# Swapping Side Chains on a Minibinder for Plastocyanin

The surface we are covering is a patch of loops and neighbouring strands on plastocyanin, a copper protein from Paracoccaceae. Our minibinder lays its third and fourth helices across it.

The target: MTTTRRTFLALFAAVPFGGLAGRARACAGVVHASATVHEVDIKTFQFQPSPLTIAPGDTVRWTNRDGIEHSATAVETGAGGQPLFDTGLFGKGESRAVTFTEKGSHDYFCTRHPSMKGRIVVAG

The starting binder: EREWEREMREFFREMYERFRENGPSEEALLRLLDQYEGLDEEQRRYFRRLIRSFVEDLEMLGGSEEVLEELYRDYREQLEFWIEEYREEHQ

Predicted starting complex, target first:
Amino acid sequence: MTTTRRTFLALFAAVPFGGLAGRARACAGVVHASATVHEVDIKTFQFQPSPLTIAPGDTVRWTNRDGIEHSATAVETGAGGQPLFDTGLFGKGESRAVTFTEKGSHDYFCTRHPSMKGRIVVAG
Amino acid sequence: EREWEREMREFFREMYERFRENGPSEEALLRLLDQYEGLDEEQRRYFRRLIRSFVEDLEMLGGSEEVLEELYRDYREQLEFWIEEYREEHQ
Repeated sequence: MTTTRRTFLALFAAVPFGGLAGRARACAGVVHASATVHEVDIKTFQFQPSPLTIAPGDTVRWTNRDGIEHSATAVETGAGGQPLFDTGLFGKGESRAVTFTEKGSHDYFCTRHPSMKGRIVVAG
Repeated sequence: EREWEREMREFFREMYERFRENGPSEEALLRLLDQYEGLDEEQRRYFRRLIRSFVEDLEMLGGSEEVLEELYRDYREQLEFWIEEYREEHQ
């Protein structure tokens, strides 16, 4: 069983504070920041926007607006030689998401169309 | 098939043929595109991006006949998708 657990997504889902329904939810003496989902479109062999700057804990969601398959695959590999992140190929209208917890800059590309390049900058 | 659809498909086929015969030259393909006077600016922007991507993809993937054929099929499928969306948006 190859299990990829999204512990950070569980934390994200369990803390729906802030801004909901248009009211400030300032608990007495406590202010909460929510993790953000950033959208990247894949259209006409491009990742848009790129570069994209996000905060640690934020999620990037790629949506394929082309008619053929694309991937978002990190150039850098980790221990074991696997890309630091890899959505795999996904088709028209589909989406894939990756949560970034560590600061750093991540160049990435599509494995079928390597001319398609993007960059995620995790700053904070 | 509208005349602009025919011109888009014909340019794409000619681009591929020139690429096979003479190798990649983004400049030469851009000049070829200029000869297709029936295309609008959105269609030309699409092809300028497509030319750049196609040339760069082939260079990065090694340029064998098999790679060229696979890229051609991918790019043709994407062209047909783009044409359909363009038609729907401009009815």

Helix 3 runs past the target's Thr44 to Gln46 and His113 to Lys117, while helix 4 faces its Phe45, Asp66 to Ile68, Lys92 and Arg112. Every structure and outcome here is a prediction, with no measured affinity behind it. Each mutant is built on the running best and compared with it.

## Ser53Arg

We begin in helix 3, where Ser53 only grazes the target's Phe45 and Ser115. With arginine there, the mutant ranks far lower. Arg53 finds no lasting partner, the binder moves, and its Tyr46 and Arg49 lose hold of the target's Thr44. Perhaps the long side chain cannot settle among these neighbours.

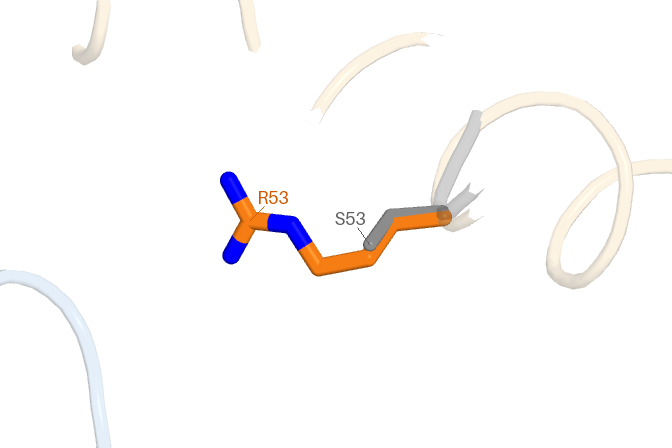
Ser53Arg, with the old binder laid onto the new pose and no target residue near enough to draw; close-ups show old side chains gray, new ones orange and target residues blue. Dashes in these pictures mark polar contacts in a single prediction; some don't hold up in repeat predictions, and the text doesn't count them.

## Leu61Tyr, Leu71Gln and Asp74Glu

Leu61 rests on the target's Pro114, Leu71 brushes its Arg112, and Asp74 pairs with Arg112 while hydrogen-bonding to His113. Predicted affinity decreases. Glu74 keeps the salt bridge but loses the hydrogen bond, Tyr61 moves to Arg112, and Gln71 touches nothing steadily. The binder repositions, breaking its Asp57's bonds to the target's Ser115. We cannot single out one swap.

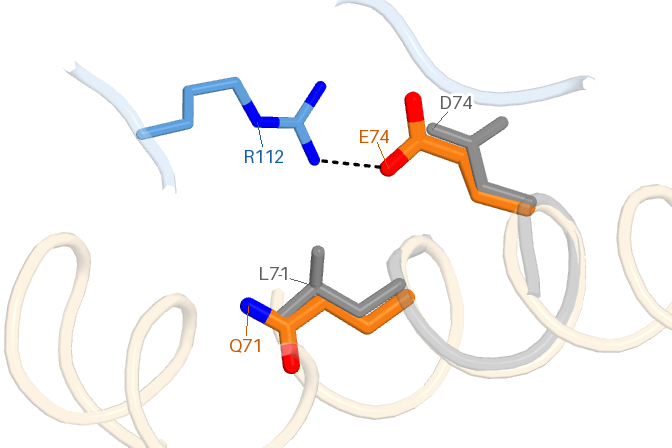
Asp74Glu and Leu71Gln by the target's Arg112, with the old binder laid onto the new pose.

## Phe81Tyr

Phe81, in helix 4, lies against the target's Asp66, Gly67 and Lys92. Tyrosine is predicted to be tolerated, with little change. The ring keeps the same partners, and its hydroxyl apparently adds nothing, so we keep phenylalanine.

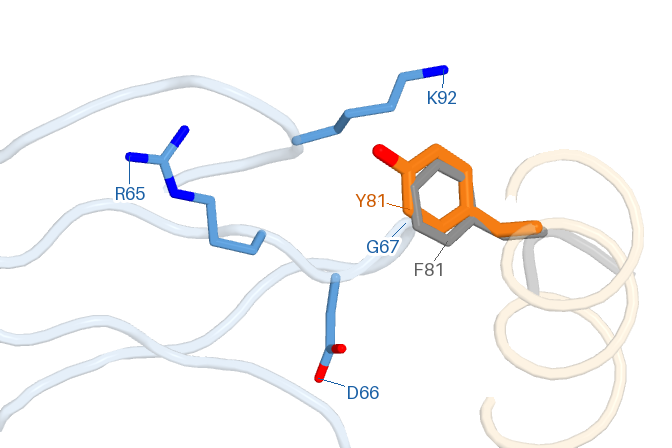
Phe81Tyr with the target's Arg65, Asp66, Gly67 and Lys92.

## Glu56Ala, Asp57Leu and Glu77Gly

Glu56 forms a salt bridge with the target's Lys117, Asp57 hydrogen-bonds to its Ser115, and Glu77 leans on its Ile68. Together these swaps are predicted to be severely damaging. No reliable binding arrangement emerges. Losing the polar anchors may be responsible, though glycine can also weaken a helix.

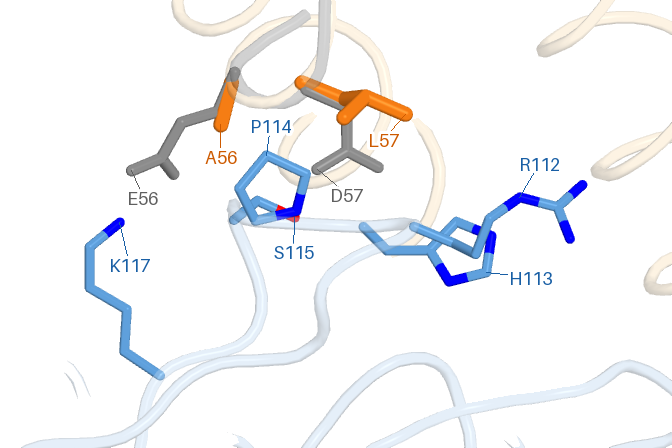
Asp57Leu and Glu56Ala, laid onto the earlier pose, by the target's Arg112 to Ser115 and Lys117.

## Asp74Trp

Now we change Asp74 alone, the partner of the target's Arg112 and His113. Predicted affinity decreases sharply, and the binder's placement becomes uncertain. A bulky, uncharged ring seems a poor substitute for a short carboxylate here.

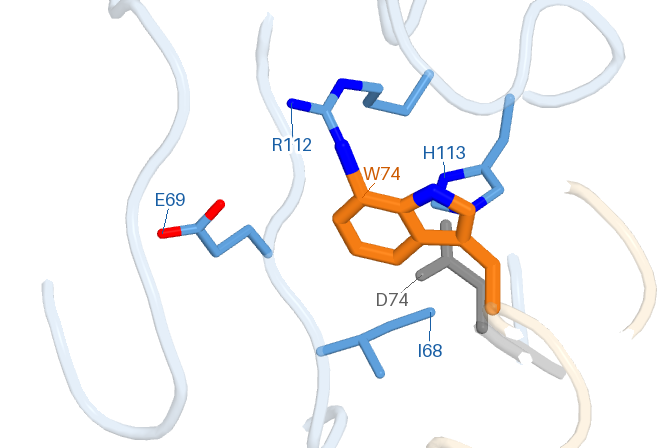
Asp74Trp with the target's Ile68, Glu69, Arg112 and His113.

## Arg49Glu, Asp57Asn and Met60His

Arg49 lies along the target's Thr44 and Gln46 and hydrogen-bonds to its Phe45 backbone; Asp57 holds the target's Ser115, and Met60 covers its Pro114. This mutant ranks lower. Asn57 preserves the hydrogen bonds and His60 stays on the proline, but Glu49 scarcely reaches Thr44, and the binder's Glu56 lets go of the target's Lys117. Either loss could matter.

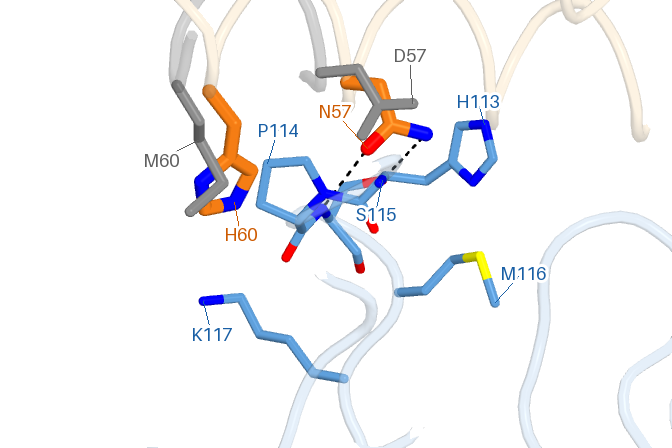
Asp57Asn and Met60His along the target's His113 to Lys117.

## Gln78Trp

Gln78 nestles among the target's Phe45, Asp66 and Ile68, hydrogen-bonding to Asp66 and the Gly67 backbone. Tryptophan is predicted to be very damaging. We get no trustworthy complex, probably because the ring is too large and cannot reproduce the amide's bonds.

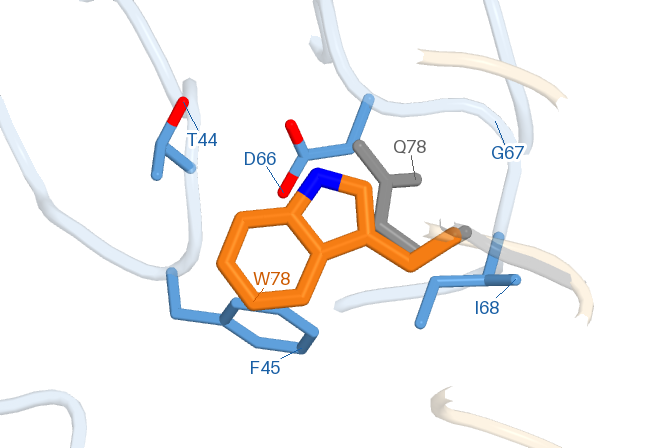
Gln78Trp, laid onto the earlier pose, among the target's Thr44, Phe45 and Asp66 to Ile68.

## Arg49Ile

Here we change only Arg49, which spans the target's Thr44 to Gln46. Predicted affinity increases, and this mutant becomes the running best. Ile49 keeps just the contact with Thr44, so the backbone hydrogen bond appears dispensable. A compact hydrophobic group may suit threonine's methyl, although the contacts alone do not explain the gain.

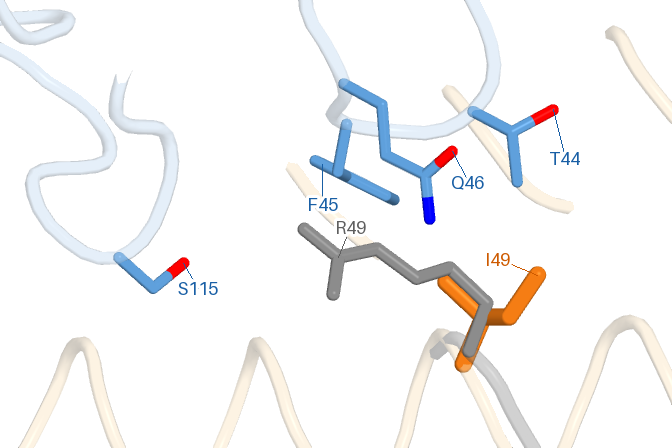
Arg49Ile with the target's Thr44, Phe45, Gln46 and Ser115.

## Ser53Arg, Gln78Asn and Phe81Asp

With Ile49 in place, Ser53 touches the target's Phe45, Gln78 bonds to its Asp66 and Gly67, and Phe81 covers those two and Lys92. The mutant ranks about level, and we leave it behind. Arg53 now hydrogen-bonds to the Phe45 backbone, Asn78 keeps the bond to Asp66 but loses Gly67, and Asp81 leaves Asp66 while forming a salt bridge with Lys92. Gains and losses may cancel.

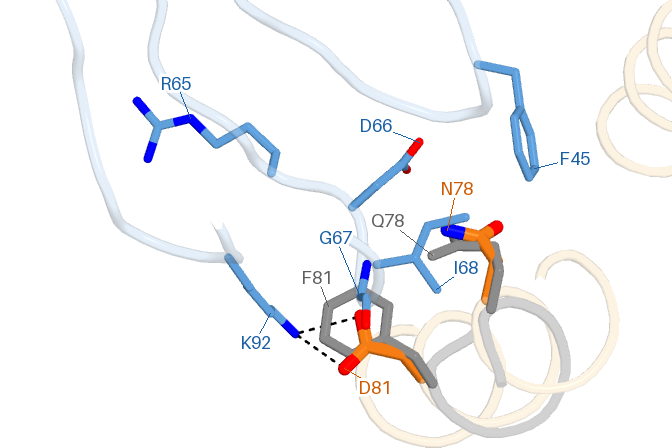
Gln78Asn and Phe81Asp with the target's Phe45, Arg65 to Ile68 and Lys92.

## Tyr46Glu, Ser53Asp and Asp57Pro

Along helix 3, Tyr46 meets the target's Thr44, Ser53 its Phe45, and Asp57 its His113 to Ser115. The ranking drops steeply, with no dependable docking. Proline is a natural suspect, since it disrupts helices and removes the bonds to Ser115, but the other swaps may contribute.

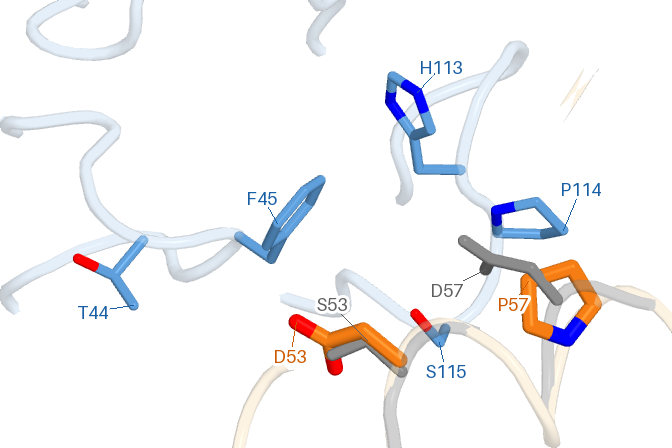
Ser53Asp and Asp57Pro, laid onto the earlier pose, by the target's Thr44, Phe45 and His113 to Ser115.

## Arg2Glu

Arg2 sits in a loop at the binder's start, with no regular target partner. Reversing its charge leaves predicted affinity essentially unchanged. Glu2 has no partner either, which likely explains the result, and we do not keep it.

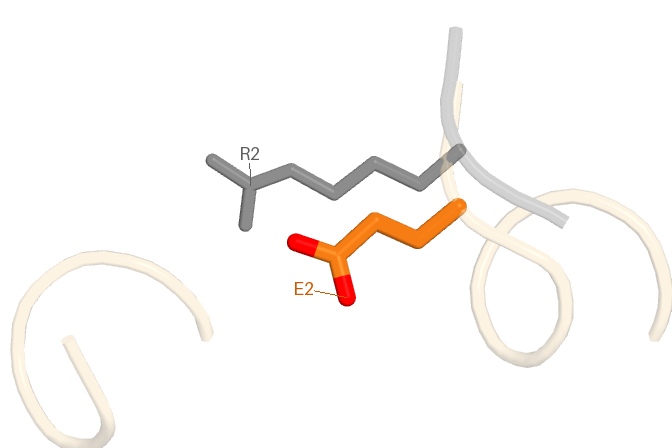
Arg2Glu, with no target residue near enough to draw.

## Ile49Val, Leu71Met and Gln78Lys

Ile49 rests on the target's Thr44, Leu71 skims its Arg112 and His113, and Gln78 bonds to its Asp66 and Gly67. The combination is predicted to be damaging. Met71 reaches His113, but Val49 loses Thr44, and Lys78 retains only Phe45, forming no salt bridge with Asp66. Valine may be too short, and lysine a poor replacement for an amide.

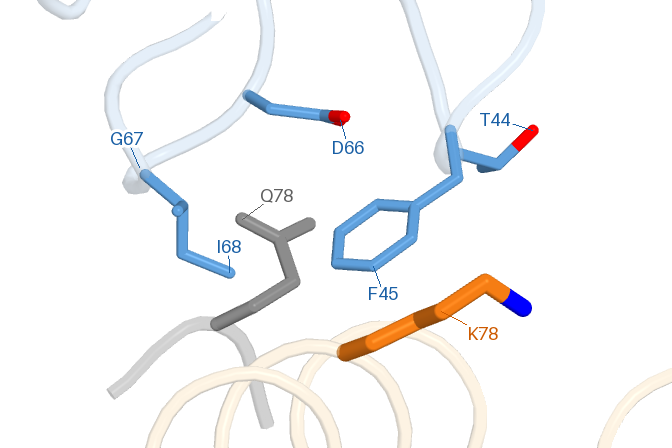
Gln78Lys among the target's Thr44, Phe45 and Asp66 to Ile68.

## Tyr46Ser, Ile49Leu and Asp74Tyr

Tyr46 and Ile49 share the target's Thr44, while Asp74 hydrogen-bonds to its His113. This mutant ranks much lower. Leu49 covers Thr44 and Gln46, but Ser46 hardly makes contact, and Tyr74 trades His113 for the target's Ile68, Arg112 and Glu69 backbone. The binder's Glu56 and Asp57 also lose contacts. As with tryptophan, a ring at 74 may be the problem, though it is not isolated here.

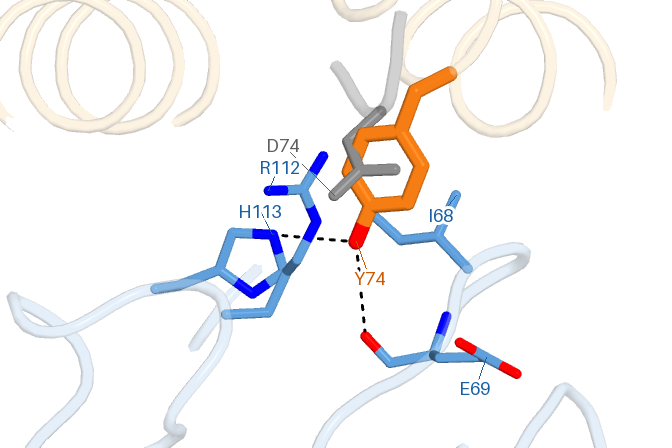
Asp74Tyr with the target's Ile68, Glu69, Arg112 and His113.

## Ser53Arg, Met60Leu and Gln78Asn

Ser53 sits against the target's Phe45, Met60 against its Pro114, and Gln78 against its Asp66 loop. These swaps are predicted to be advantageous, and all three join Ile49 in the running best. Arg53 bridges Phe45 and Ser115 through packing and hydrogen bonds, Leu60 stays on the proline, and Asn78 keeps all of glutamine's contacts. No single swap can take the credit. Still, Arg53 fared badly beside Arg49, so removing that neighbouring positive charge may be what lets it settle.

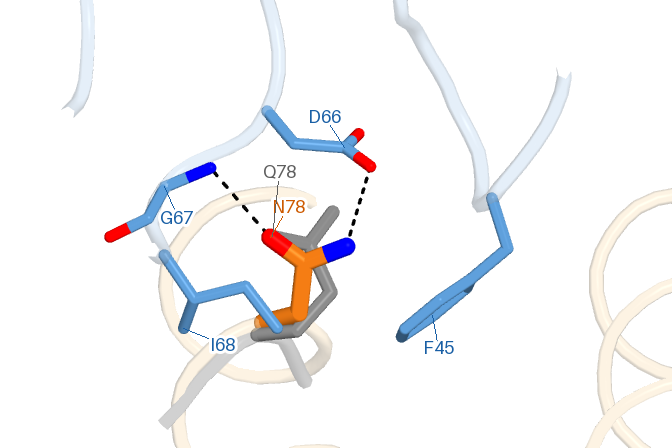
Gln78Asn with the target's Phe45, Asp66, Gly67 and Ile68.

## Phe81Val

We return to Phe81, spread over the target's Asp66, Gly67 and Lys92. With valine, predicted affinity decreases. Val81 no longer reaches Asp66, and the binder's Asn78 loses its bond to the Gly67 backbone. The ring may help seat its neighbour, and valine, unlike aspartate, cannot itself compensate by pairing with Lys92.

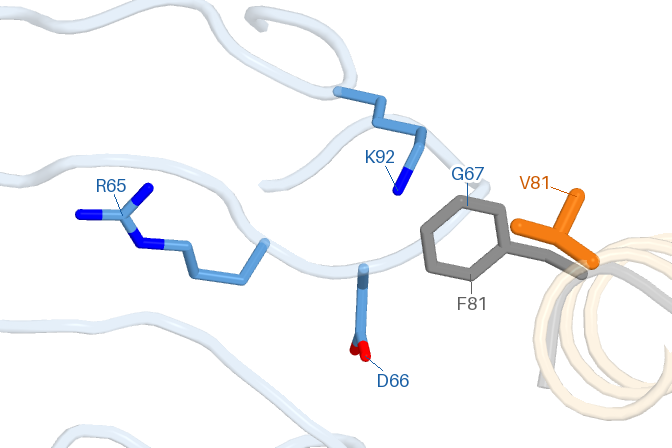
Phe81Val with the target's Arg65, Asp66, Gly67 and Lys92.

## Glu56Tyr, Asp57Thr and Tyr75Phe

Glu56 pairs with the target's Lys117, Asp57 bonds to its Ser115, and Tyr75 lies on its Phe45. The mutant ranks far lower, and no convincing complex forms. Removing both carboxylates is again a plausible cause, though we cannot separate it from the lost hydroxyl at 75.

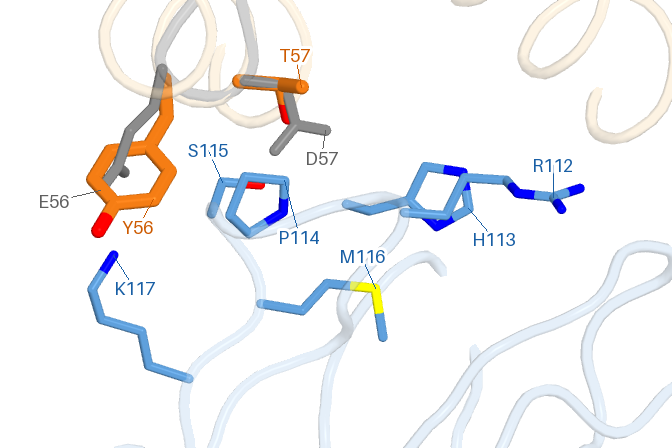
Glu56Tyr and Asp57Thr, laid onto the earlier pose, along the target's Arg112 to Lys117.

## What this target wants

The overall best carries Arg49Ile, Ser53Arg, Met60Leu and Gln78Asn. It ranks higher than the start, and its interface is predicted with confidence.

The final binder: EREWEREMREFFREMYERFRENGPSEEALLRLLDQYEGLDEEQRRYFRILIRRFVEDLELLGGSEEVLEELYRDYRENLEFWIEEYREEHQ

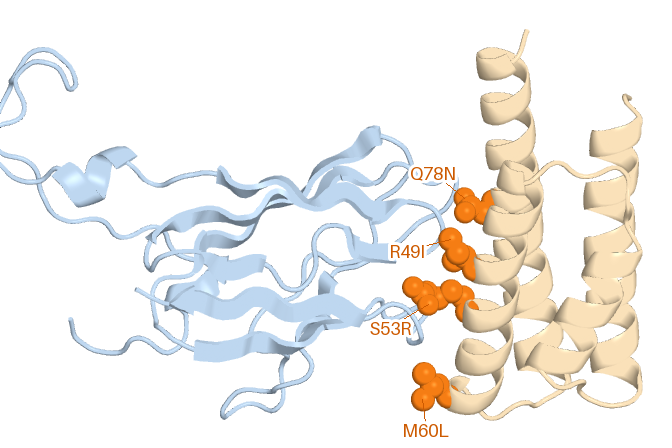
The final complex, target pale blue and binder pale orange, with side chains that differ from the start as orange spheres.

On helix 3, the predictions favor Tyr46 and a hydrophobic Ile49 over the target's Thr44 and, in that setting, Arg53 spanning its Phe45 and Ser115. They favor Glu56 facing the target's Lys117, a short hydrogen-bonding Asp57 at its Ser115, and leucines at 60 and 61 on its Pro114.

On helix 4, they favor a small, acidic Asp74 at the target's His113, an amide at 78 for its Asp66 and Gly67, and an aromatic ring at 81 beside its Lys92. The binder's Tyr75, Glu77 and Glu85 complete the interface at the target's Phe45, Ile68 and Lys43.

They argue against large rings at 74 or 78, valine at 81, and arginines at both 49 and 53. Stripping the carboxylates from 56 and 57 also looks costly, although that evidence comes only from combined swaps.